The target was UPF0178 protein JCM19038_856, from Bacilli.

Target sequence: MVKEDVNERERKRAMKIIIDADACPVQDVVIEESAKRGKDVILVKSYAHYSNVEQEAEVIYVDPGNDSADYKIVQLAVPGDIIITQDYGLAALALEKNCKVLHHTGFFYSKDRIDAMLFERHQSAKRRRSKQRVRGPKPFTNEQKEHFKEQFIKELEA

Starting binder sequence: SREKRIIEILDMIEFLLKKIAILKKESNAYKEEGLEYTPEGMEVQRRIRKKEEEVRKNLRKLKALL

All structures and binding effects were predicted by computation; none was measured.

## Variant 1: K19R and I22T

In the binder's first helix, K19 formed salt bridges with target D67, D70 and D87 and touched L93, while I22 lay against target Y88, G89 and L93. With K19R and I22T introduced, predicted binding weakened sharply. The variant could not be placed reliably, leaving the cause open, and the starting design remained the current lead.

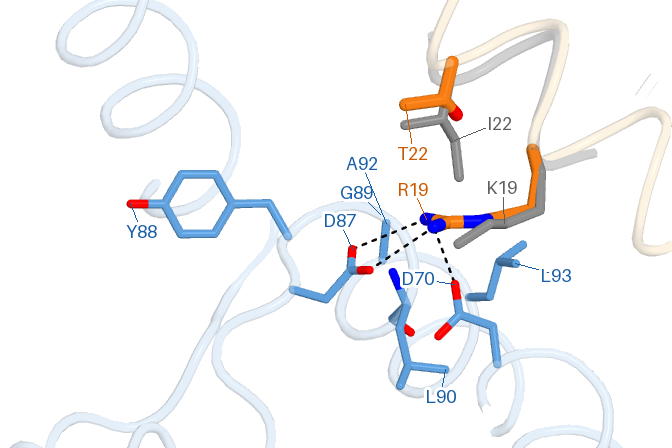
K19R and I22T near target D70, D87, Y88 and L93, with old side chains gray, new ones orange and target residues blue. Dashes in these pictures mark polar contacts in a single prediction; the text follows the consensus of the predictions, so the two can differ.

## Variant 2: Y30R and K51H

Binder Y30, in the first helix, rested on target H122, and K51, in the second, paired with target D67. In predicted binding, the Y30R and K51H variant was severely impaired. No dependable model of the complex emerged to show which substitution mattered.

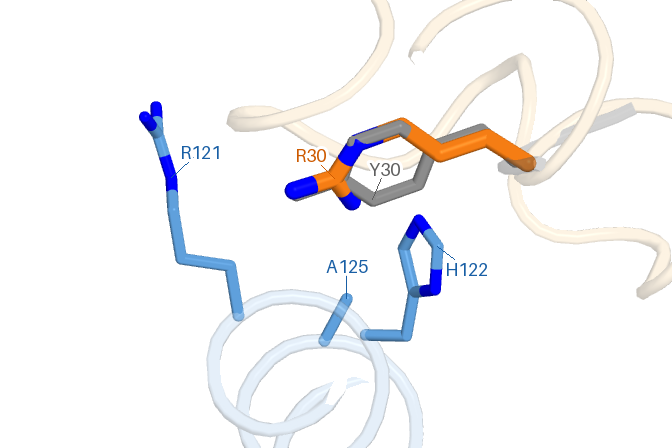
Y30R laid onto the earlier design's pose, beside target R121, H122 and A125.

## Variant 3: K18E and E40L

Binder K18 touched target L93 and paired with E96; binder E40 touched target A125 and paired with R128. In the K18E and E40L variant, modelled recognition of the target was far poorer. Its placement was uncertain, though neither new side chain had the charge to preserve the original salt bridge.

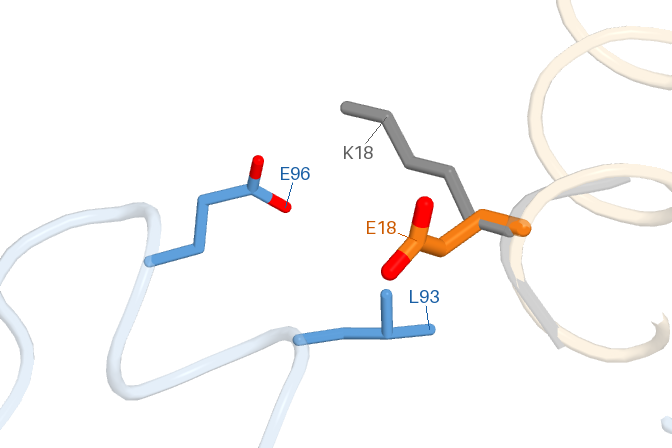
K18E laid onto the earlier design's pose, beside target L93 and E96.

## Variant 4: M12V and E33Q

Along the binder's first helix, M12 leaned on target Y71 and E33 formed a salt bridge with target K126. Following M12V and E33Q, the complex was predicted to be less stable. Valine's shorter reach or glutamine's lack of charge could have contributed, but there was no reliable structure to check.

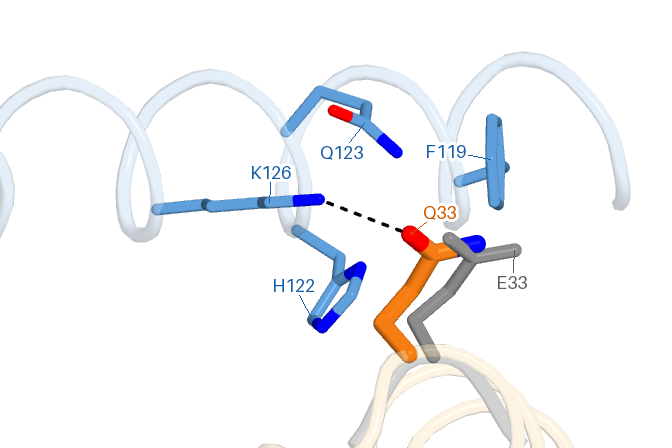
E33Q with target F119, H122, Q123 and K126.

## Variant 5: E40W and K50N

In the binder's second helix, E40 met target A125 and R128, and K50 hydrogen-bonded to target N66. Together, E40W and K50N greatly worsened computed binding. The binding geometry was unresolved, so loss of the salt bridge to target R128 was only a possible explanation.

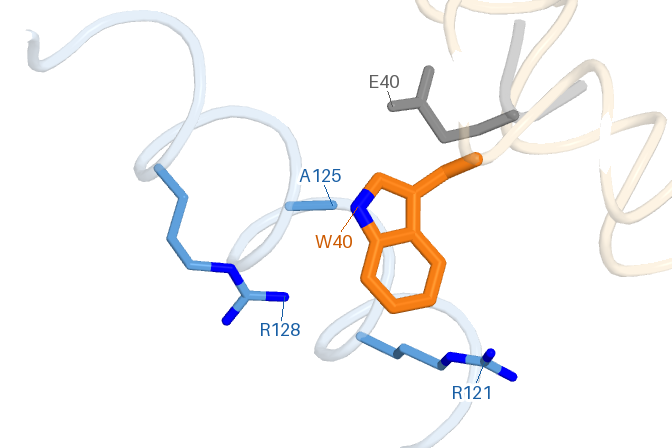
E40W with target R121, A125 and R128.

## Variant 6: A29S and E33H

Binder A29 only grazed target H122, while E33, one helical turn along, paired with target K126. When A29S and E33H were introduced, predicted binding weakened. No trustworthy placement was found, although this variant, like the one carrying E33Q, had given up the acid facing that lysine.

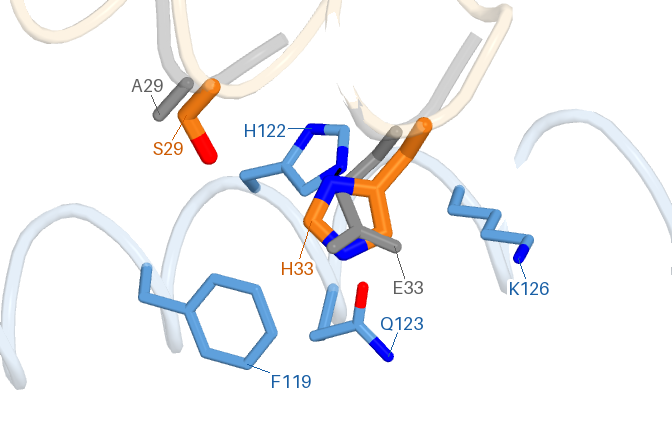
E33H and A29S with target F119, H122, Q123 and K126.

## Variant 7: M12F and Y37D

Binder M12 contacted target Y71, whereas Y37, in the loop between the binder's helices, had no consistent partner. In predicted binding, the M12F and Y37D variant was improved, and it became the current lead.

F12 kept the contact with target Y71, and D37 formed a salt bridge with target R129. Binder T38 also reached target A125, while K18 and K25 lost their bridges to target E96 and D115. Aromatic packing, the new charge pair or both could have supplied the gain.

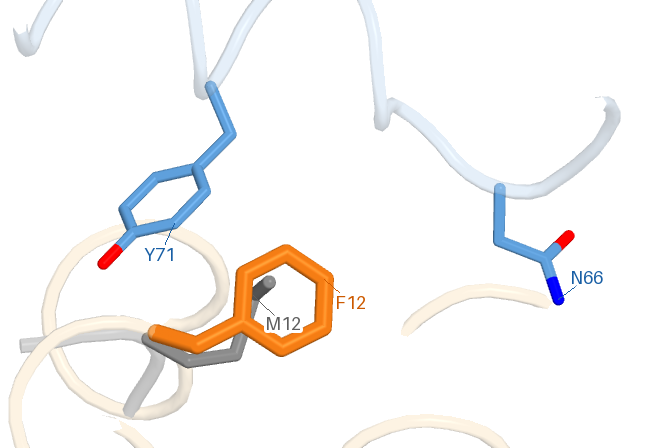
M12F with target N66 and Y71.

## Variant 8: D11M

D11, in the current lead's first helix, lay against target Y71 and hydrogen-bonded to it. In the D11M variant, predicted recognition was essentially intact, and the substitution was not kept. Methionine merely brushed the tyrosine, suggesting that the hydrogen bond had added little.

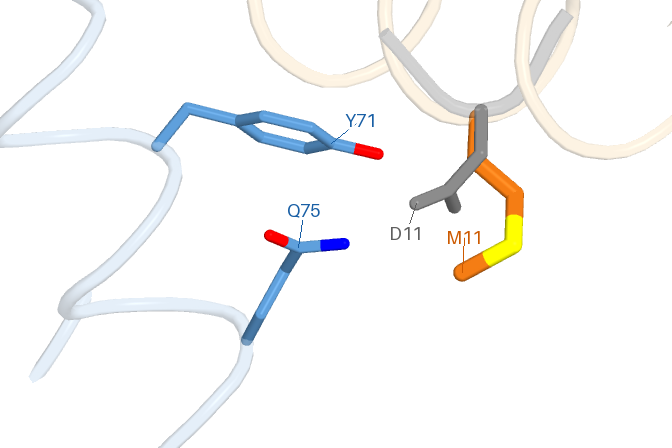
D11M with target Y71 and Q75.

## Variant 9: E33W

Binder E33 still paired with target K126. Following E33W, the modelled complex was less stable. Tryptophan reached target F119 and the bridges from binder K18 and K25 returned, but binder T38 and E40 lost contact with target A125. The new contacts apparently did not make up for the lost charge pair and nearby packing.

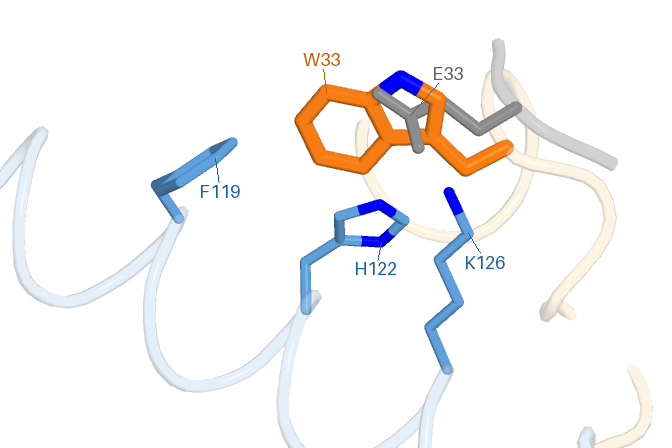
E33W with target F119, H122 and K126.

## Variant 10: F15V

F15, midway along the binder's first helix, spanned target D67, D70, Y71, V74 and L93. On its own, F15V worsened predicted binding. Valine retained only target Y71, and binder I22 lost target L93. Despite some contacts gained elsewhere, a small branched side chain seemed unable to cover the surface the ring had occupied.

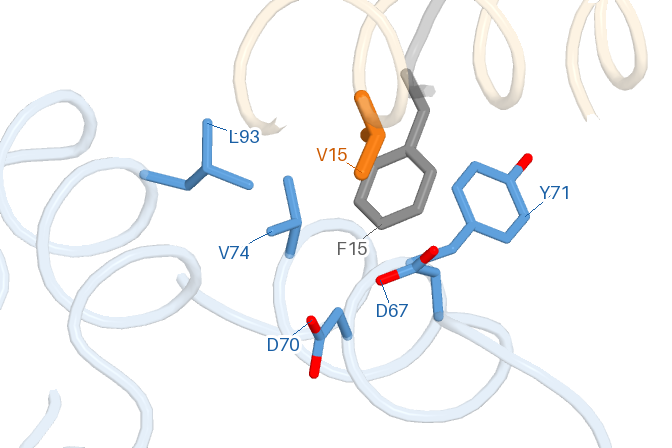
F15V with target D67, D70, Y71, V74 and L93.

## Variant 11: K19F

Binder K19 bridged to target D67, D70 and D87 and lay against G89 and L93. In computed binding, the K19F variant was greatly improved, and it became the current lead.

F19 settled against target D70, G89, L90 and L93. Binder I22 gained target A92, binder L35 gained target R129, and binder R47 exchanged a like-charge approach to target R121 for a salt bridge with D87. The site probably favored a ring because its leucines offered nonpolar surface, whereas burying lysine carries a cost in lost hydration that salt bridges do not always repay.

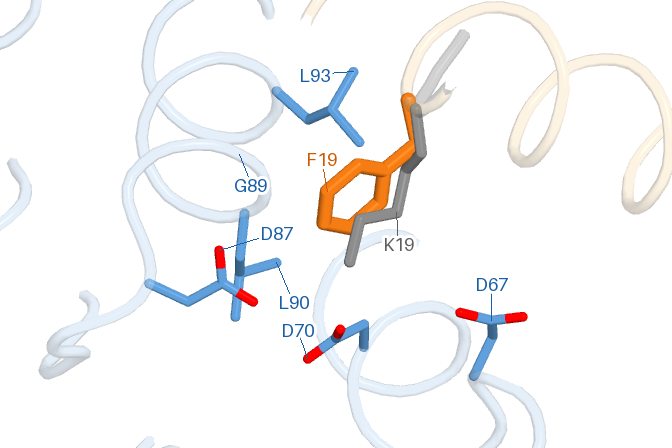
K19F with target D67, D70, D87, G89, L90 and L93.

## Variant 12: T38M and E54N

Binder T38 touched target A125 from the loop, and E54, in the second helix, made no lasting contact. In the T38M and E54N variant, predicted recognition was better, and both substitutions entered the current lead.

M38 extended across target A125, R128 and R129, while N54 hydrogen-bonded to target D67. Binder L23, L35 and P39 gained target Y88, A125 and R128, respectively. Methionine may have suited the arginines' hydrocarbon stems, and a neutral amide the acidic patch, but their contributions were not separated.

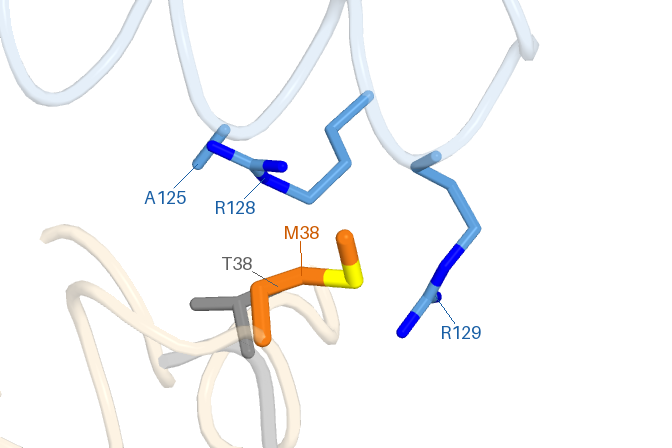
T38M with target A125, R128 and R129.

## Variant 13: F19K and D37W

Binder F19 covered target D70, G89, L90 and L93, and binder D37 paired with target R129. Following F19K and D37W, the complex was predicted to be much less stable. Lysine recovered bridges to target D67 and D70 but lost G89 and L90, while tryptophan hardly reached target R129. This agreed with the earlier preference for phenylalanine at position 19, though the broken loop bridge may have added to the loss.

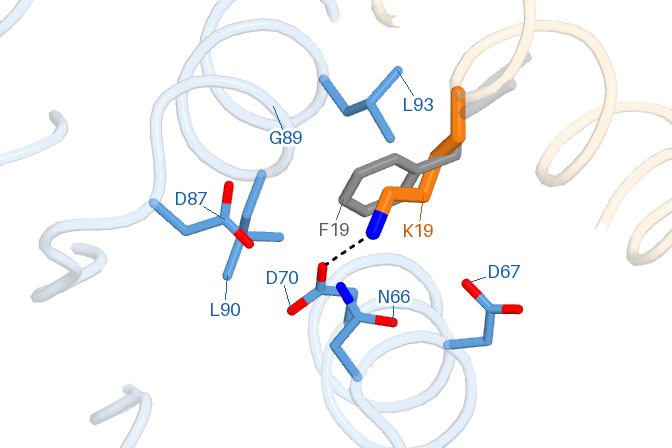
F19K with target D67, D70, G89, L90 and L93.

## Variant 14: L23V and K51G

Binder L23 rested against target Y88, and binder K51 paired with target D67. The combination of L23V and K51G made predicted binding far worse. Both contacts vanished and the binder shifted, with F12 leaving target D67 and Y71 for Q75, and F15 losing target D70. Shorter side chains probably removed supports for the original orientation, and glycine may also have loosened the second helix.

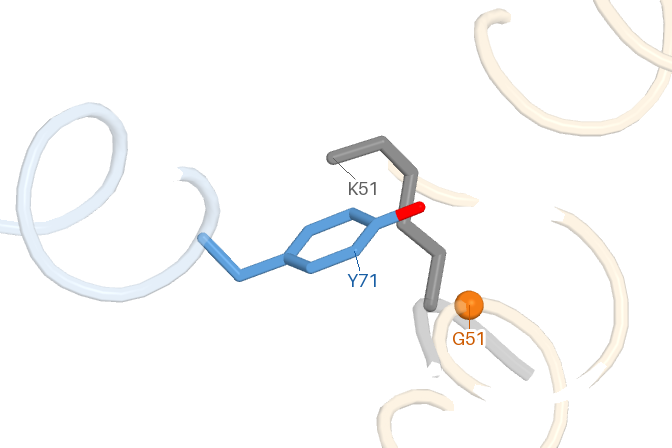
K51G near target Y71, with the old binder laid onto the new pose.

## Variant 15: I22W and G34E

Binder I22 sat among target Y88, A92 and L93, and the backbone of binder G34 hydrogen-bonded to target R129. With I22W and G34E introduced, modelled binding weakened. E34 preserved the backbone bond. W22 kept target A92 and reached I114 but left Y88 and L93, and binder L23 also lost Y88. Excess bulk at position 22 was a plausible cause, though it was not tested alone.

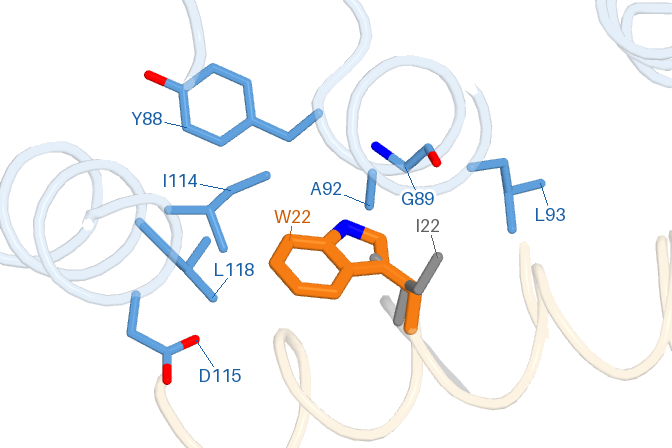
I22W with target Y88, A92, L93 and I114.

## Variant 16: F12D and E33R

Binder F12 contacted target D67 and Y71; binder E33 touched target H122 and paired with K126. In predicted binding, the F12D and E33R variant was heavily impaired. D12 retained only target Y71, R33 retained only target H122, and binder E26 lost its hydrogen bond to target Y88. Each new residue carried the same charge as a former partner, so repulsion may have acted at either site.

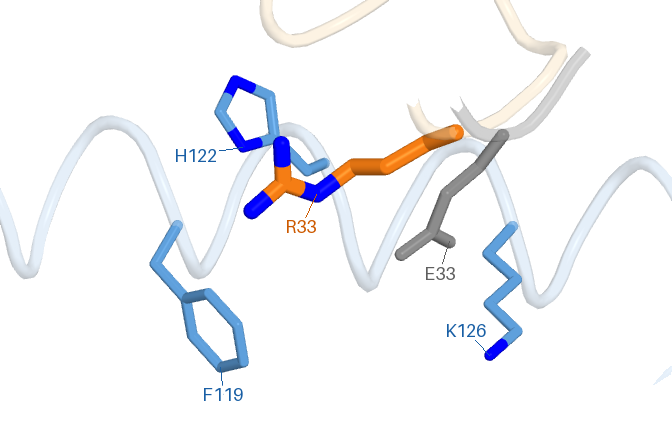
E33R with target F119, H122 and K126.

## Variant 17: E40S and K51M

Binder E40 touched target A125 and bridged to R128, while binder K51 bridged to target D67. In the E40S and K51M variant, computed recognition was poorer. Serine only skimmed target A125, and methionine lay against target D67 with no charge to offer. The lost salt bridges likely outweighed a new one between binder R47 and target D70.

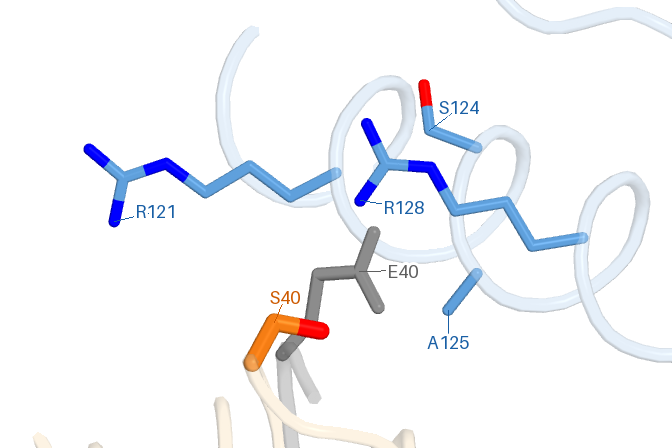
E40S with target R121, S124, A125 and R128.

## Variant 18: L23R and Y30L

Binder L23 and Y30 lay against target Y88 and H122, respectively. Following L23R and Y30L, the predicted complex was far less stable. R23 paired with target D87 and L30 still touched target H122, but binder E33 lost target H122 and K126, and binder G34 lost its bond to target R129. Either substitution might have disturbed how the helix end and loop were seated.

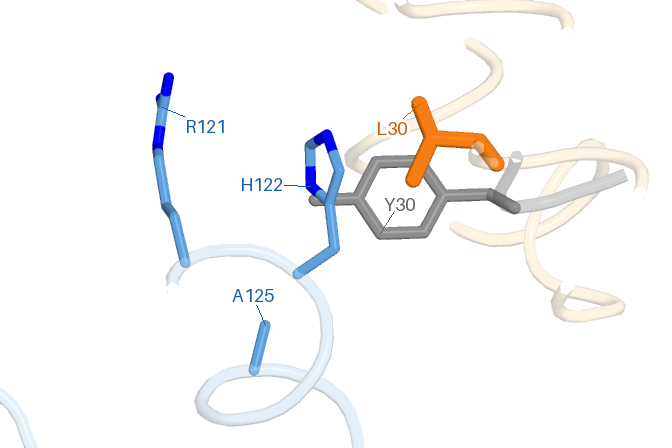
Y30L with target R121, H122 and A125.

## Variant 19: L16R and P39D

Binder L16 touched target D67, and P39, at the start of the binder's second helix, touched target R128. Together, L16R and P39D worsened expected binding. R16 hydrogen-bonded to the backbone of target D67 and paired with D70, while D39 had no stable partner. Binder F12, I22 and E40 each lost some packing, which may have cost more than the added polar contacts returned.

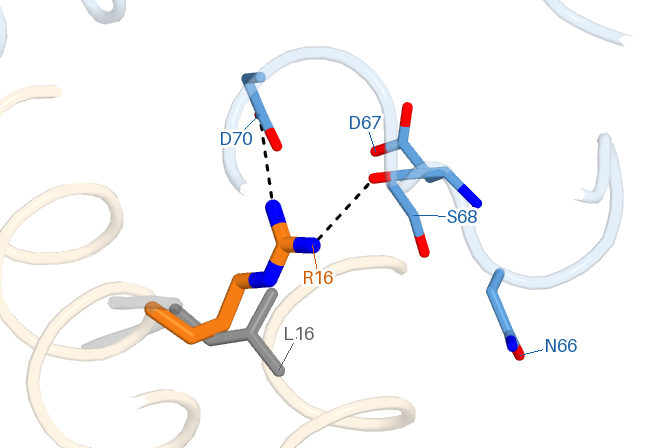
L16R with target N66, D67, S68 and D70.

## The resulting design

The best design overall was variant 12, carrying M12F, K19F, Y37D, T38M and E54N. It was predicted to bind far better than the start, and its interface was modelled with confidence.

Final binder sequence: SREKRIIEILDFIEFLLKFIAILKKESNAYKEEGLEDMPEGMEVQRRIRKKEENVRKNLRKLKALL

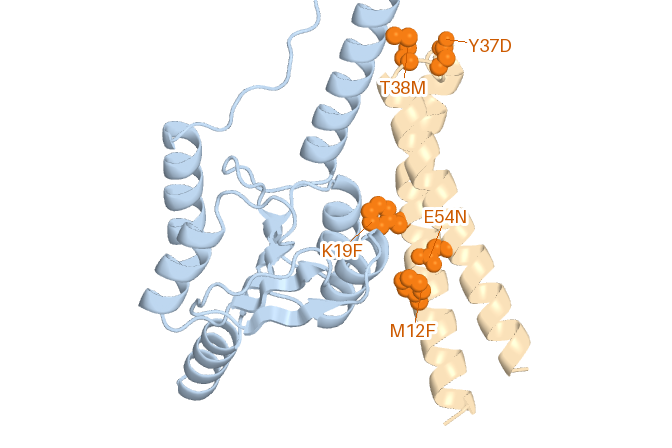
The whole final complex, with the target pale blue, the binder pale orange and side chains that differ from the start as orange spheres.

## What the predictions favored

The predictions favored a hydrophobic face on the binder's first helix, covering target Y71, V74, Y88, L90, A92 and L93. Phenylalanine at binder positions 15 and 19 had the clearest support, since each was isolated by a single substitution. An aromatic residue at 12 and medium-sized aliphatic residues at 16, 22 and 23 completed that face, on evidence from paired substitutions only.

Against the target's basic helix, from R121 to R129, the preferred binder combined acids at 33, 37 and 40 with packing from Y30, L35, M38 and P39. Of these, only E33 was tested alone. Binder E26 also paired with target R121 but was never varied. From the second helix, binder R47 and K51 supplied positive charge to target D87 and D67, and binder N54 added a hydrogen bond to the latter.

The changes to avoid, by these predictions, were shrinking binder F15, returning lysine to position 19 and giving up the acid at 33. Variants that put charge at 12, 16 or 23, placed tryptophan at 22, or replaced E40 or K51 also fared worse, always alongside another substitution. Salt bridges appeared most useful around the hydrophobic face, and a poor trade when they displaced its packing.